How does an antibody grip a surface where charges of both signs sit among amides and a few hydrophobic side chains? This site on a bacterial AlpA family phage regulatory protein is mostly helical and largely polar, so a binder must make up for the water it displaces.

Target: MPEIIKANQAEAPDPGRYMRISQLTQYISLGRTTIYRLAREGKFPKPIKLTENTTVWDVNEVDAWVEARRNAQGGAA

Starting antibody Fv: VH: EVQLVESGGGLVQPGGSLRLSCEASEITISSYRMNWVRQAPGKGLEWVSIILSSGSTYYADSVKGRFTISRDNSKNTMYLQMNSLRAEDTAVYYCARQFGVDGFRFWGQGTLVTVSS VL: QSVLTQPPSVSAAPGQKVTISCSGSSSNIGNGLMSWYQQLPGTAPKLLIYDNNKRPSGIPDRFSGSKSGTSATLGITGLQTGDEADYYCGTAINIFRSYVFGGGTKLTVL

Every structure and verdict here reflects a computational model's picture of the interface, and none is a laboratory measurement. Binder residues carry HC (heavy chain) or LC (light chain), and unprefixed residues are the target's. Numbering runs sequentially along each chain.

HC Leu52 brushes Asp63 and Glu67, and HC Asp102 grazes Gln23. Would HC L52N+D102K likely compromise the binder's hold?

Prediction: Yes, it likely would. The variant has no reliably modelled pose, so contacts cannot explain the loss. The starting sequence remains the working design.

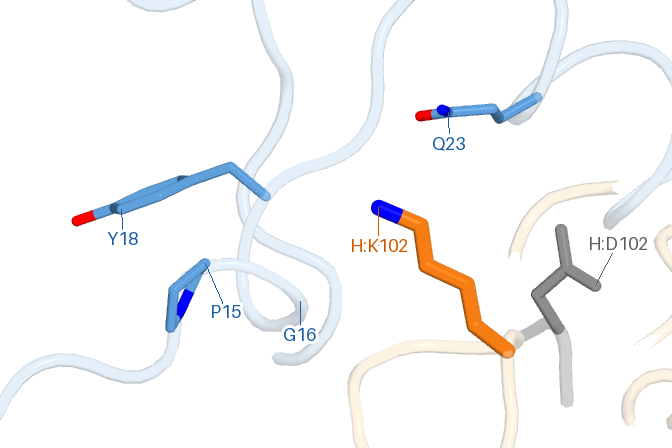
HC D102K is shown with Pro15, Gly16, Tyr18 and Gln23, the old side chain gray, the new one orange and target residues blue. Here and below, any dashes link polar atoms that lie close in one sampled model; the text goes by what most predictions agree on, which may be fewer bonds.

In CDR-H2, HC Ser53 hydrogen-bonds to Asn60, while HC Ser54 just reaches Glu67. In which direction does HC S53G+S54I push binding?

Prediction: Upward, and both substitutions are kept. HC Gly53 gives up the hydrogen bond, but HC Ile54 lies against Asn60, Asp63, Ala64 and Glu67, and the HC Ser30 backbone now bonds to Asn60. Isoleucine plausibly covers the carbon-rich parts of this polar helix, though the two effects are not separated.

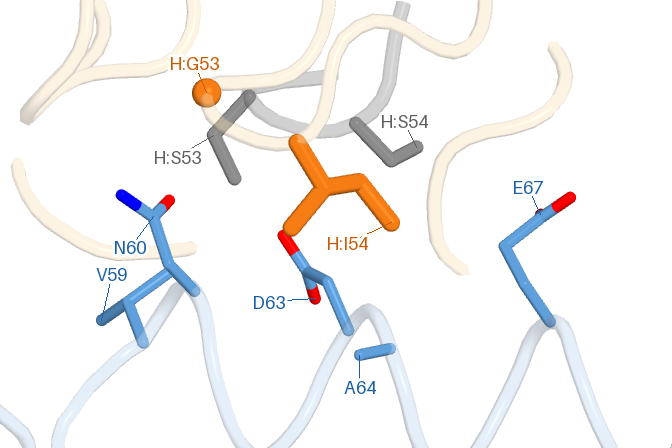
HC S53G+S54I is shown with Val59, Asn60, Asp63, Ala64 and Glu67.

LC Asn94, in CDR-L3, grazes Arg70. Would LC N94P hurt how the binder sticks?

Prediction: No, it should help, and it joins the working design. LC Pro94 has no lasting target contact, but HC Leu52 settles against Glu67 and LC Arg97 gains a salt bridge to that residue. Proline may act indirectly by restricting the loop's shape.

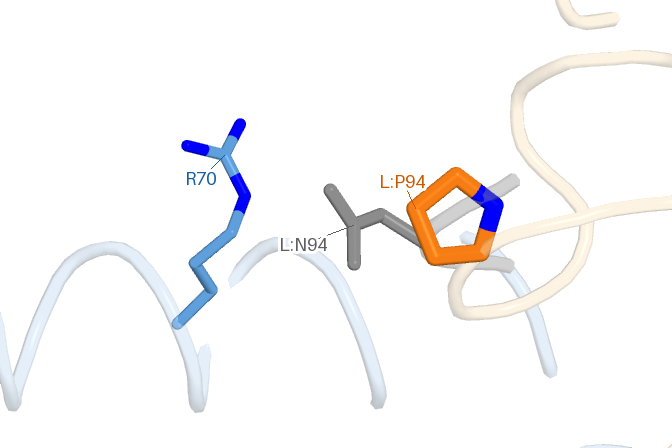
LC N94P is shown with Arg70.

HC Ser31 rests on Arg17, HC Phe99 covers Pro15 and Gly16, and LC Asn28 has no stable contact. Following HC S31D+F99R + LC N28K, how does the binder compare with the working design?

Prediction: It should bind better, and all three carry forward. HC Asp31 still meets Arg17, HC Arg99 keeps only Pro15, and LC Lys28 remains unengaged. Aspartate near arginine may be electrostatically favorable, but the contacts single out no cause.

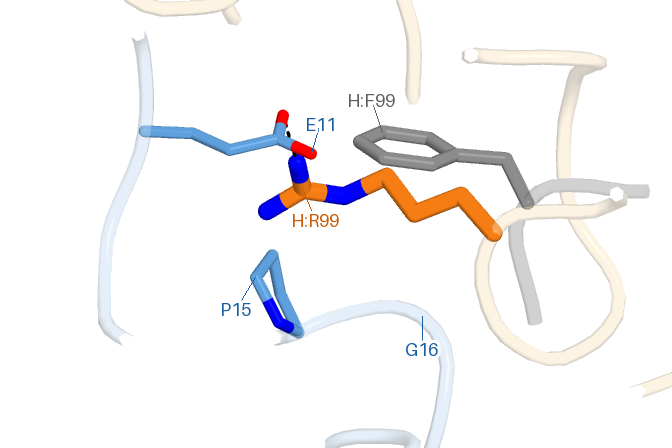
HC F99R is shown with Glu11, Pro15 and Gly16.

HC Asp31 leans on Arg17, and HC Ile54 spans the helix from Asn60 to Glu67. Is HC D31S+I54S affinity-enhancing, affinity-reducing or affinity-neutral?

Prediction: Strongly affinity-reducing, so the pair is dropped. HC Ser31 still touches Arg17, whereas HC Ser54 loses the helix and HC Leu52 slips off Glu67. Lost hydrophobic cover seems the likelier cause, although this step does not isolate it.

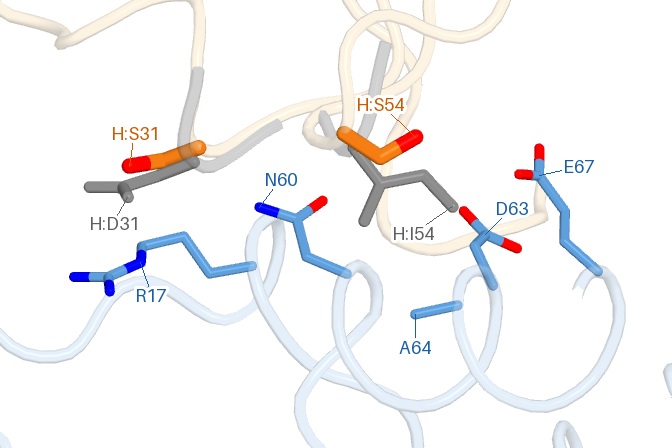
HC D31S+I54S is shown with Arg17, Asn60, Asp63, Ala64 and Glu67.

LC Arg97 sits near another positive charge, Arg70. Which binds more strongly, LC R97F or the working design?

Prediction: The working design, which stays. LC Phe97 contacts Asp63, Val66, Glu67 and Arg70, but the salt bridge from HC Arg97 to Asp14 disappears, as does the packing of HC Leu52 on Glu67 and LC Phe96 on Gln26. Accommodating the ring may cost more elsewhere than it gains locally.

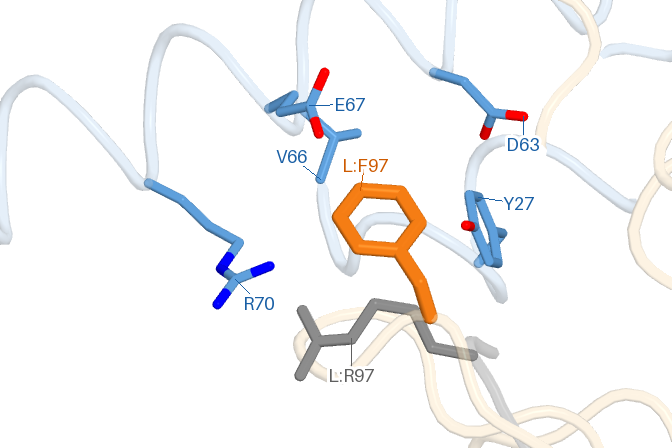
LC R97F is shown with Tyr27, Asp63, Val66, Glu67 and Arg70.

HC Gln98, in CDR-H3, only skims Gly16. Would HC Q98L likely compromise the hold?

Prediction: Yes, probably severely, and it is discarded. HC Leu98 finds no steady partner, HC Val101 leaves Tyr27, and HC Leu52 and HC Ser56 lose interactions with Glu67. Such scattered losses suggest that glutamine supports this loop's present conformation.

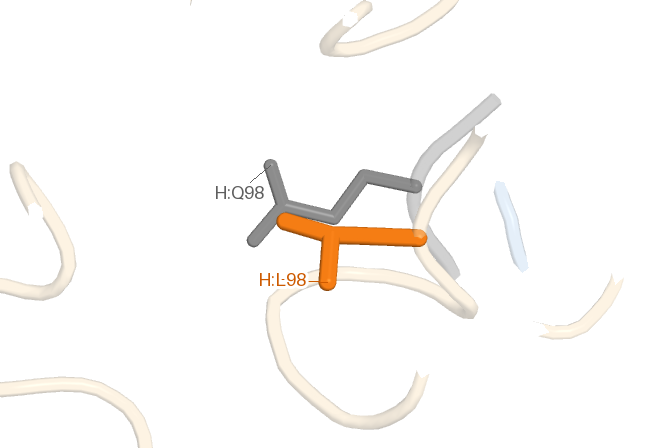
HC Q98L is shown with no target residue close enough to draw.

HC Asp31 contacts Arg17, and HC Gly53 lightly touches Asn60. In which direction does HC D31W+G53D push binding?

Prediction: Sharply downward, so neither is kept. HC Asp53 forms a salt bridge with Arg17 and a hydrogen bond to Asn60, but HC Trp31 holds nothing consistently. The pose shifts, and the hydrogen bonds from HC Ser30 to Asn60 and HC Tyr32 to Asp14 vanish. Added bulk at either position may displace CDR-H1.

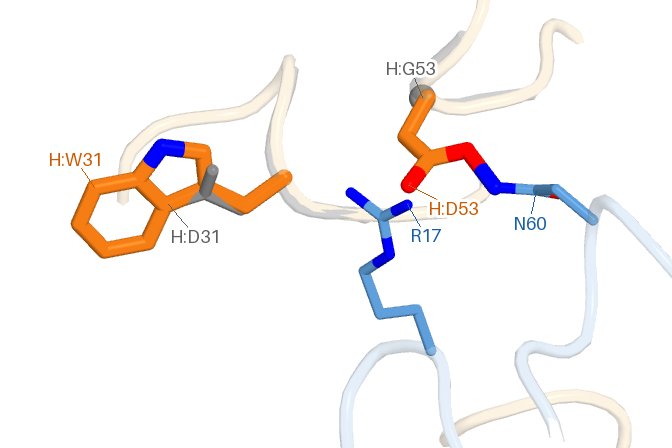
HC D31W+G53D is shown with Arg17 and Asn60, the old binder overlaid on the new pose.

HC Gln98 skims Gly16, HC Asp102 grazes Gln23, and LC Arg97 neighbors Arg70. Would HC Q98L+D102P + LC R97F hurt how the binder sticks?

Prediction: No, there is likely no real effect, and the working design stands. In a shifted pose, HC Leu98 brushes Gly16, HC Pro102 meets Tyr27, and LC Phe97 lies along Asp63, Val66 and Glu67. Two individually harmful substitutions are tolerated here, perhaps because proline reshapes CDR-H3.

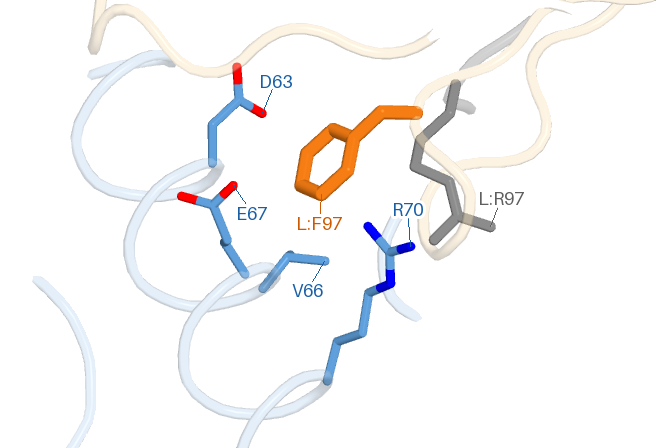
LC R97F is shown with Asp63, Val66, Glu67 and Arg70.

HC Val101 nestles against Met19 and Tyr27, HC Asp102 grazes Gln23, and LC Leu33 rests on Gln23 and Gln26. Following HC V101I+D102T + LC L33D, how does binding compare with the working design?

Prediction: It should be comparable, and nothing carries forward. HC Ile101 additionally reaches Gln23 and Val59, and HC Thr102 presses on Gln23, while LC Asp33 keeps only faint contact with the glutamines. Heavy-chain gains may offset a light-chain loss.

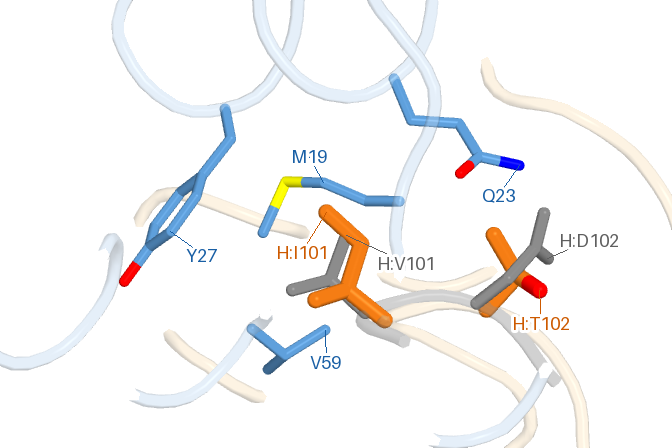
HC V101I+D102T is shown with Met19, Gln23, Tyr27 and Val59.

HC Arg33 hydrogen-bonds to Tyr27 and forms a salt bridge with Asp63. LC Asn31 brushes Gln26, and LC Leu33 covers Gln23 and Gln26. Is HC R33N + LC N31S+L33D affinity-enhancing, affinity-reducing or affinity-neutral?

Prediction: Affinity-reducing by a wide margin, and the set is dropped. HC Asn33 offers only a hydrogen bond to Asp63. LC Ser31 still brushes Gln26, but LC Asp33 disengages and LC Phe96 leaves Gln26 and Tyr27. Since LC L33D is tolerated in the previous step, suspicion falls on losing the arginine, though the accompanying substitutions differ.

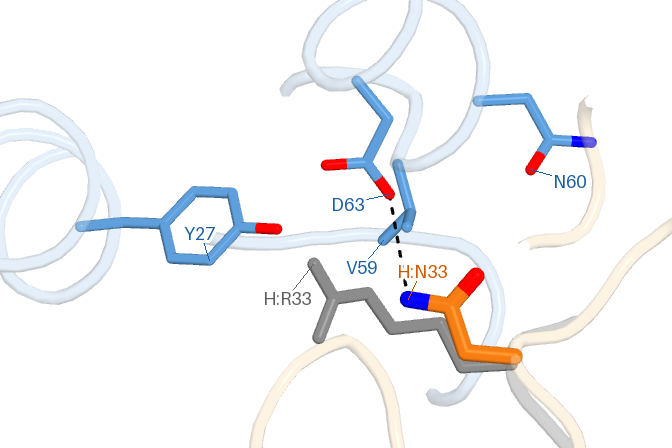
HC R33N is shown with Tyr27, Val59, Asn60 and Asp63.

HC Gly100 shares a backbone hydrogen bond with Gly16, LC Ser57 has no regular partner, and LC Arg97 lies near Arg70. Which binds more strongly, HC G100S + LC S57N+R97H or the working design?

Prediction: Neither; they look equivalent, so the working design stays. HC Ser100 preserves the backbone bond, the LC Asn57 backbone bonds to Glu11, and LC His97 bonds to Glu67 and Arg70. As the pose moves, Asp14 trades HC Tyr32 and HC Arg97 for HC Arg99, so gains and losses plausibly cancel.

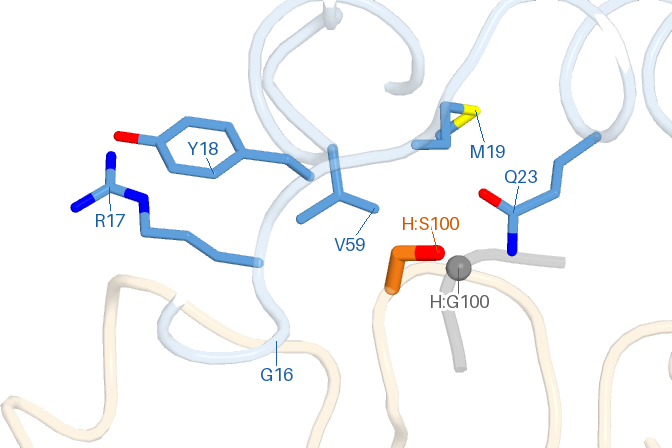
HC G100S is shown with Gly16, Arg17, Tyr18, Met19, Gln23 and Val59.

HC Arg105, in CDR-H3, makes no persistent target contact. Would HC R105D likely compromise the hold?

Prediction: Unlikely; the hold probably stays the same, and the substitution is not adopted. HC Asp105 skims Pro15 and Gly16, and HC Asp102 gains a hydrogen bond to Gln23. The position seems too peripheral for charge reversal to matter.

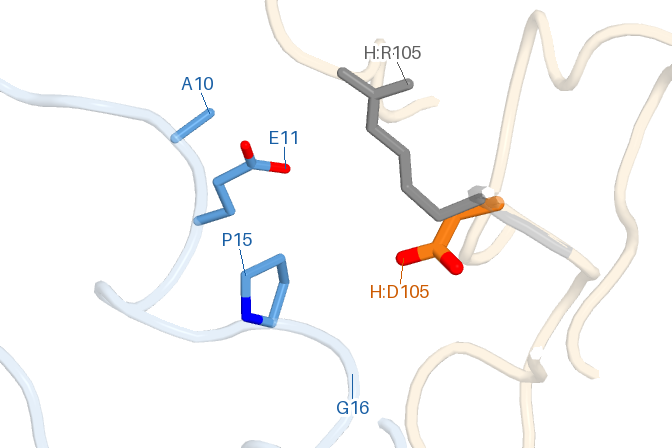
HC R105D is shown with Ala10, Glu11, Pro15 and Gly16.

LC Ile93, in CDR-L3, just reaches Gln26. In which direction does LC I93D push binding?

Prediction: Nowhere much, leaving the working design unchanged. LC Asp93 has no stable contact, while LC Ile95 picks up Arg70 through packing and a backbone hydrogen bond. The isoleucine probably has little contribution to lose.

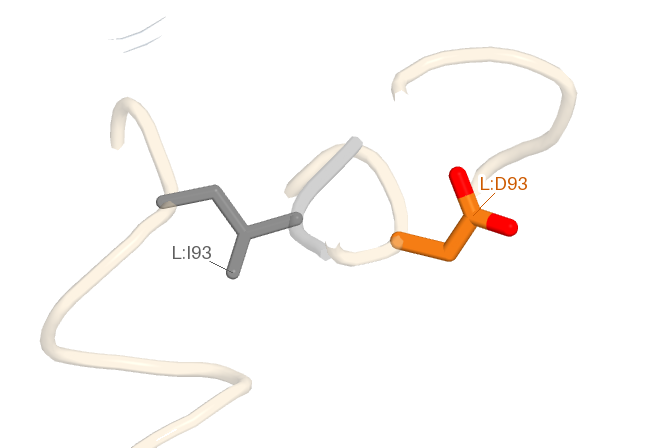
LC I93D is shown with the old binder overlaid on the new pose and no target residue near enough to draw.

HC Leu52 now lies against Asp63 and Glu67. Would HC L52N alone hurt how the binder sticks?

Prediction: Yes, it is expected to hurt badly, and leucine stays. HC Asn52 scarcely reaches Asp63, and HC Ser56 loses its hydrogen bond to Glu67. Asparagine is similar in size but polar, suggesting that nonpolar packing seats CDR-H2 on this helix. That may also contribute to the first step's loss.

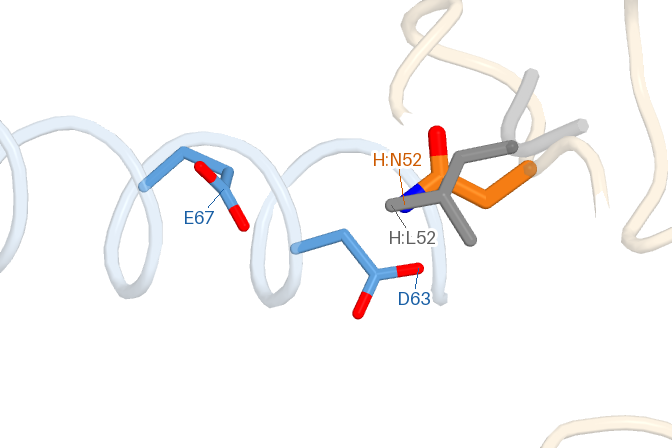
HC L52N is shown with Asp63 and Glu67.

LC Arg97 still places its positive charge beside Arg70. Following LC R97T, how does the binder compare with the working design?

Prediction: It should bind comparably, so arginine is retained. LC Thr97 only grazes Glu67 and Arg70. Removing the charge brings no evident gain, so any repulsion is probably mild or balanced by nearby acidic residues.

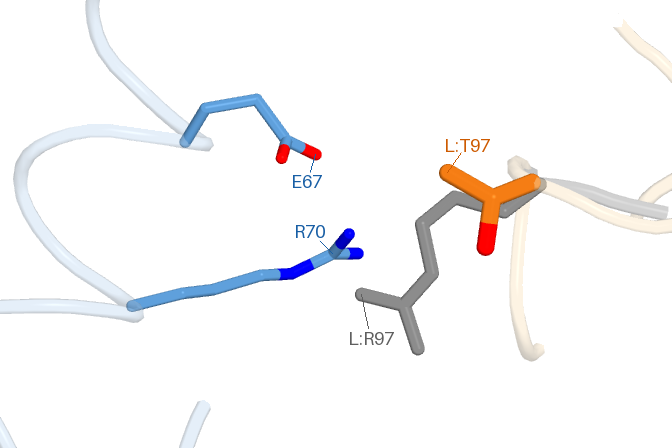
LC R97T is shown with Glu67 and Arg70.

HC Asp31 rests on Arg17, and LC Phe96 lies against Gln26 and Tyr27. Is HC D31E + LC F96L affinity-enhancing, affinity-reducing or affinity-neutral?

Prediction: Affinity-reducing, and the pair is set aside. HC Glu31 gains a salt bridge with Arg17, but LC Leu96 falls out of steady contact and HC Ser56 loses its bond to Glu67. Lost aromatic packing may outweigh the new ion pair, though neither substitution is tested alone.

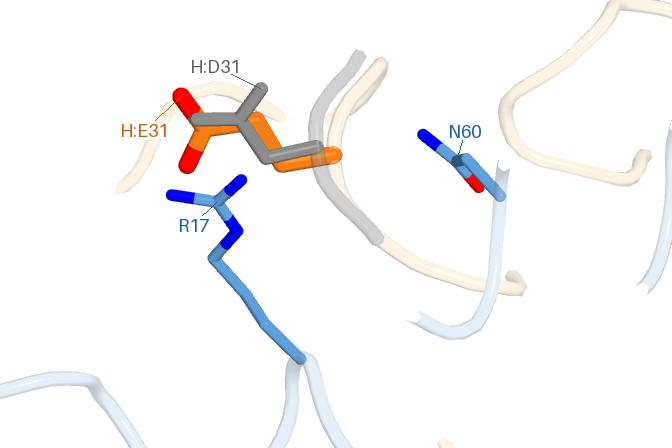
HC D31E is shown with Arg17 and Asn60.

The best design overall carries HC S31D+S53G+S54I+F99R and LC N28K+N94P. It has a confidently modelled interface and is predicted to bind far better than the start.

Final sequence: VH: EVQLVESGGGLVQPGGSLRLSCEASEITISDYRMNWVRQAPGKGLEWVSIILGIGSTYYADSVKGRFTISRDNSKNTMYLQMNSLRAEDTAVYYCARQRGVDGFRFWGQGTLVTVSS VL: QSVLTQPPSVSAAPGQKVTISCSGSSSKIGNGLMSWYQQLPGTAPKLLIYDNNKRPSGIPDRFSGSKSGTSATLGITGLQTGDEADYYCGTAIPIFRSYVFGGGTKLTVL

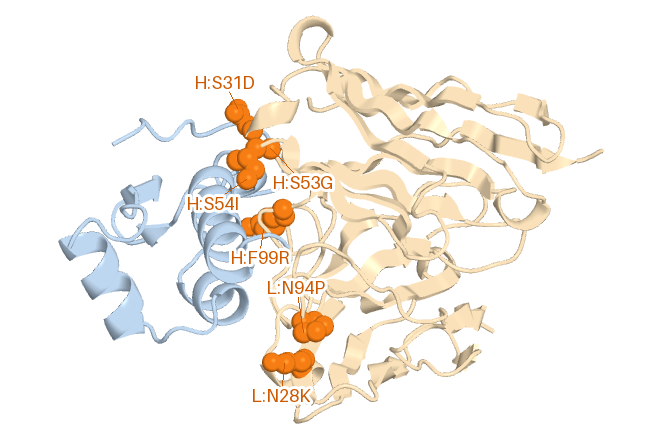
The whole final complex shows the target in pale blue, the binder in pale orange and side chains that differ from the start as orange spheres.

The predictions favor nonpolar cover on the helix from Asn60 to Glu67, supplied by HC Leu52 and HC Ile54 with a small HC Gly53 between them. Polar partners surround that patch: HC Arg33 pairs with Asp63, while HC Ser56 and HC Tyr58 hydrogen-bond to Glu67. Around Tyr27, the favored design places an aromatic LC Phe96 and a branched hydrophobe, HC Val101. The stretch from Asp14 to Arg17 is held by HC Asp31, HC Tyr32, HC Arg97 and the HC Gly100 backbone. LC Pro94 and HC Gln98 appear to help through loop shape.

The predictions argue against small polar residues at HC 52 and, outside a compensating combination, against leucine at HC 98 or phenylalanine at LC 97. Less directly, the combined substitutions warn against shrinking HC Ile54, replacing HC Arg33 or LC Phe96, and enlarging HC 31 and HC 53 together. HC 105 and LC 93 look tolerant of a change in charge. On this surface, a new contact is seldom predicted to pay if it dislodges the established ones.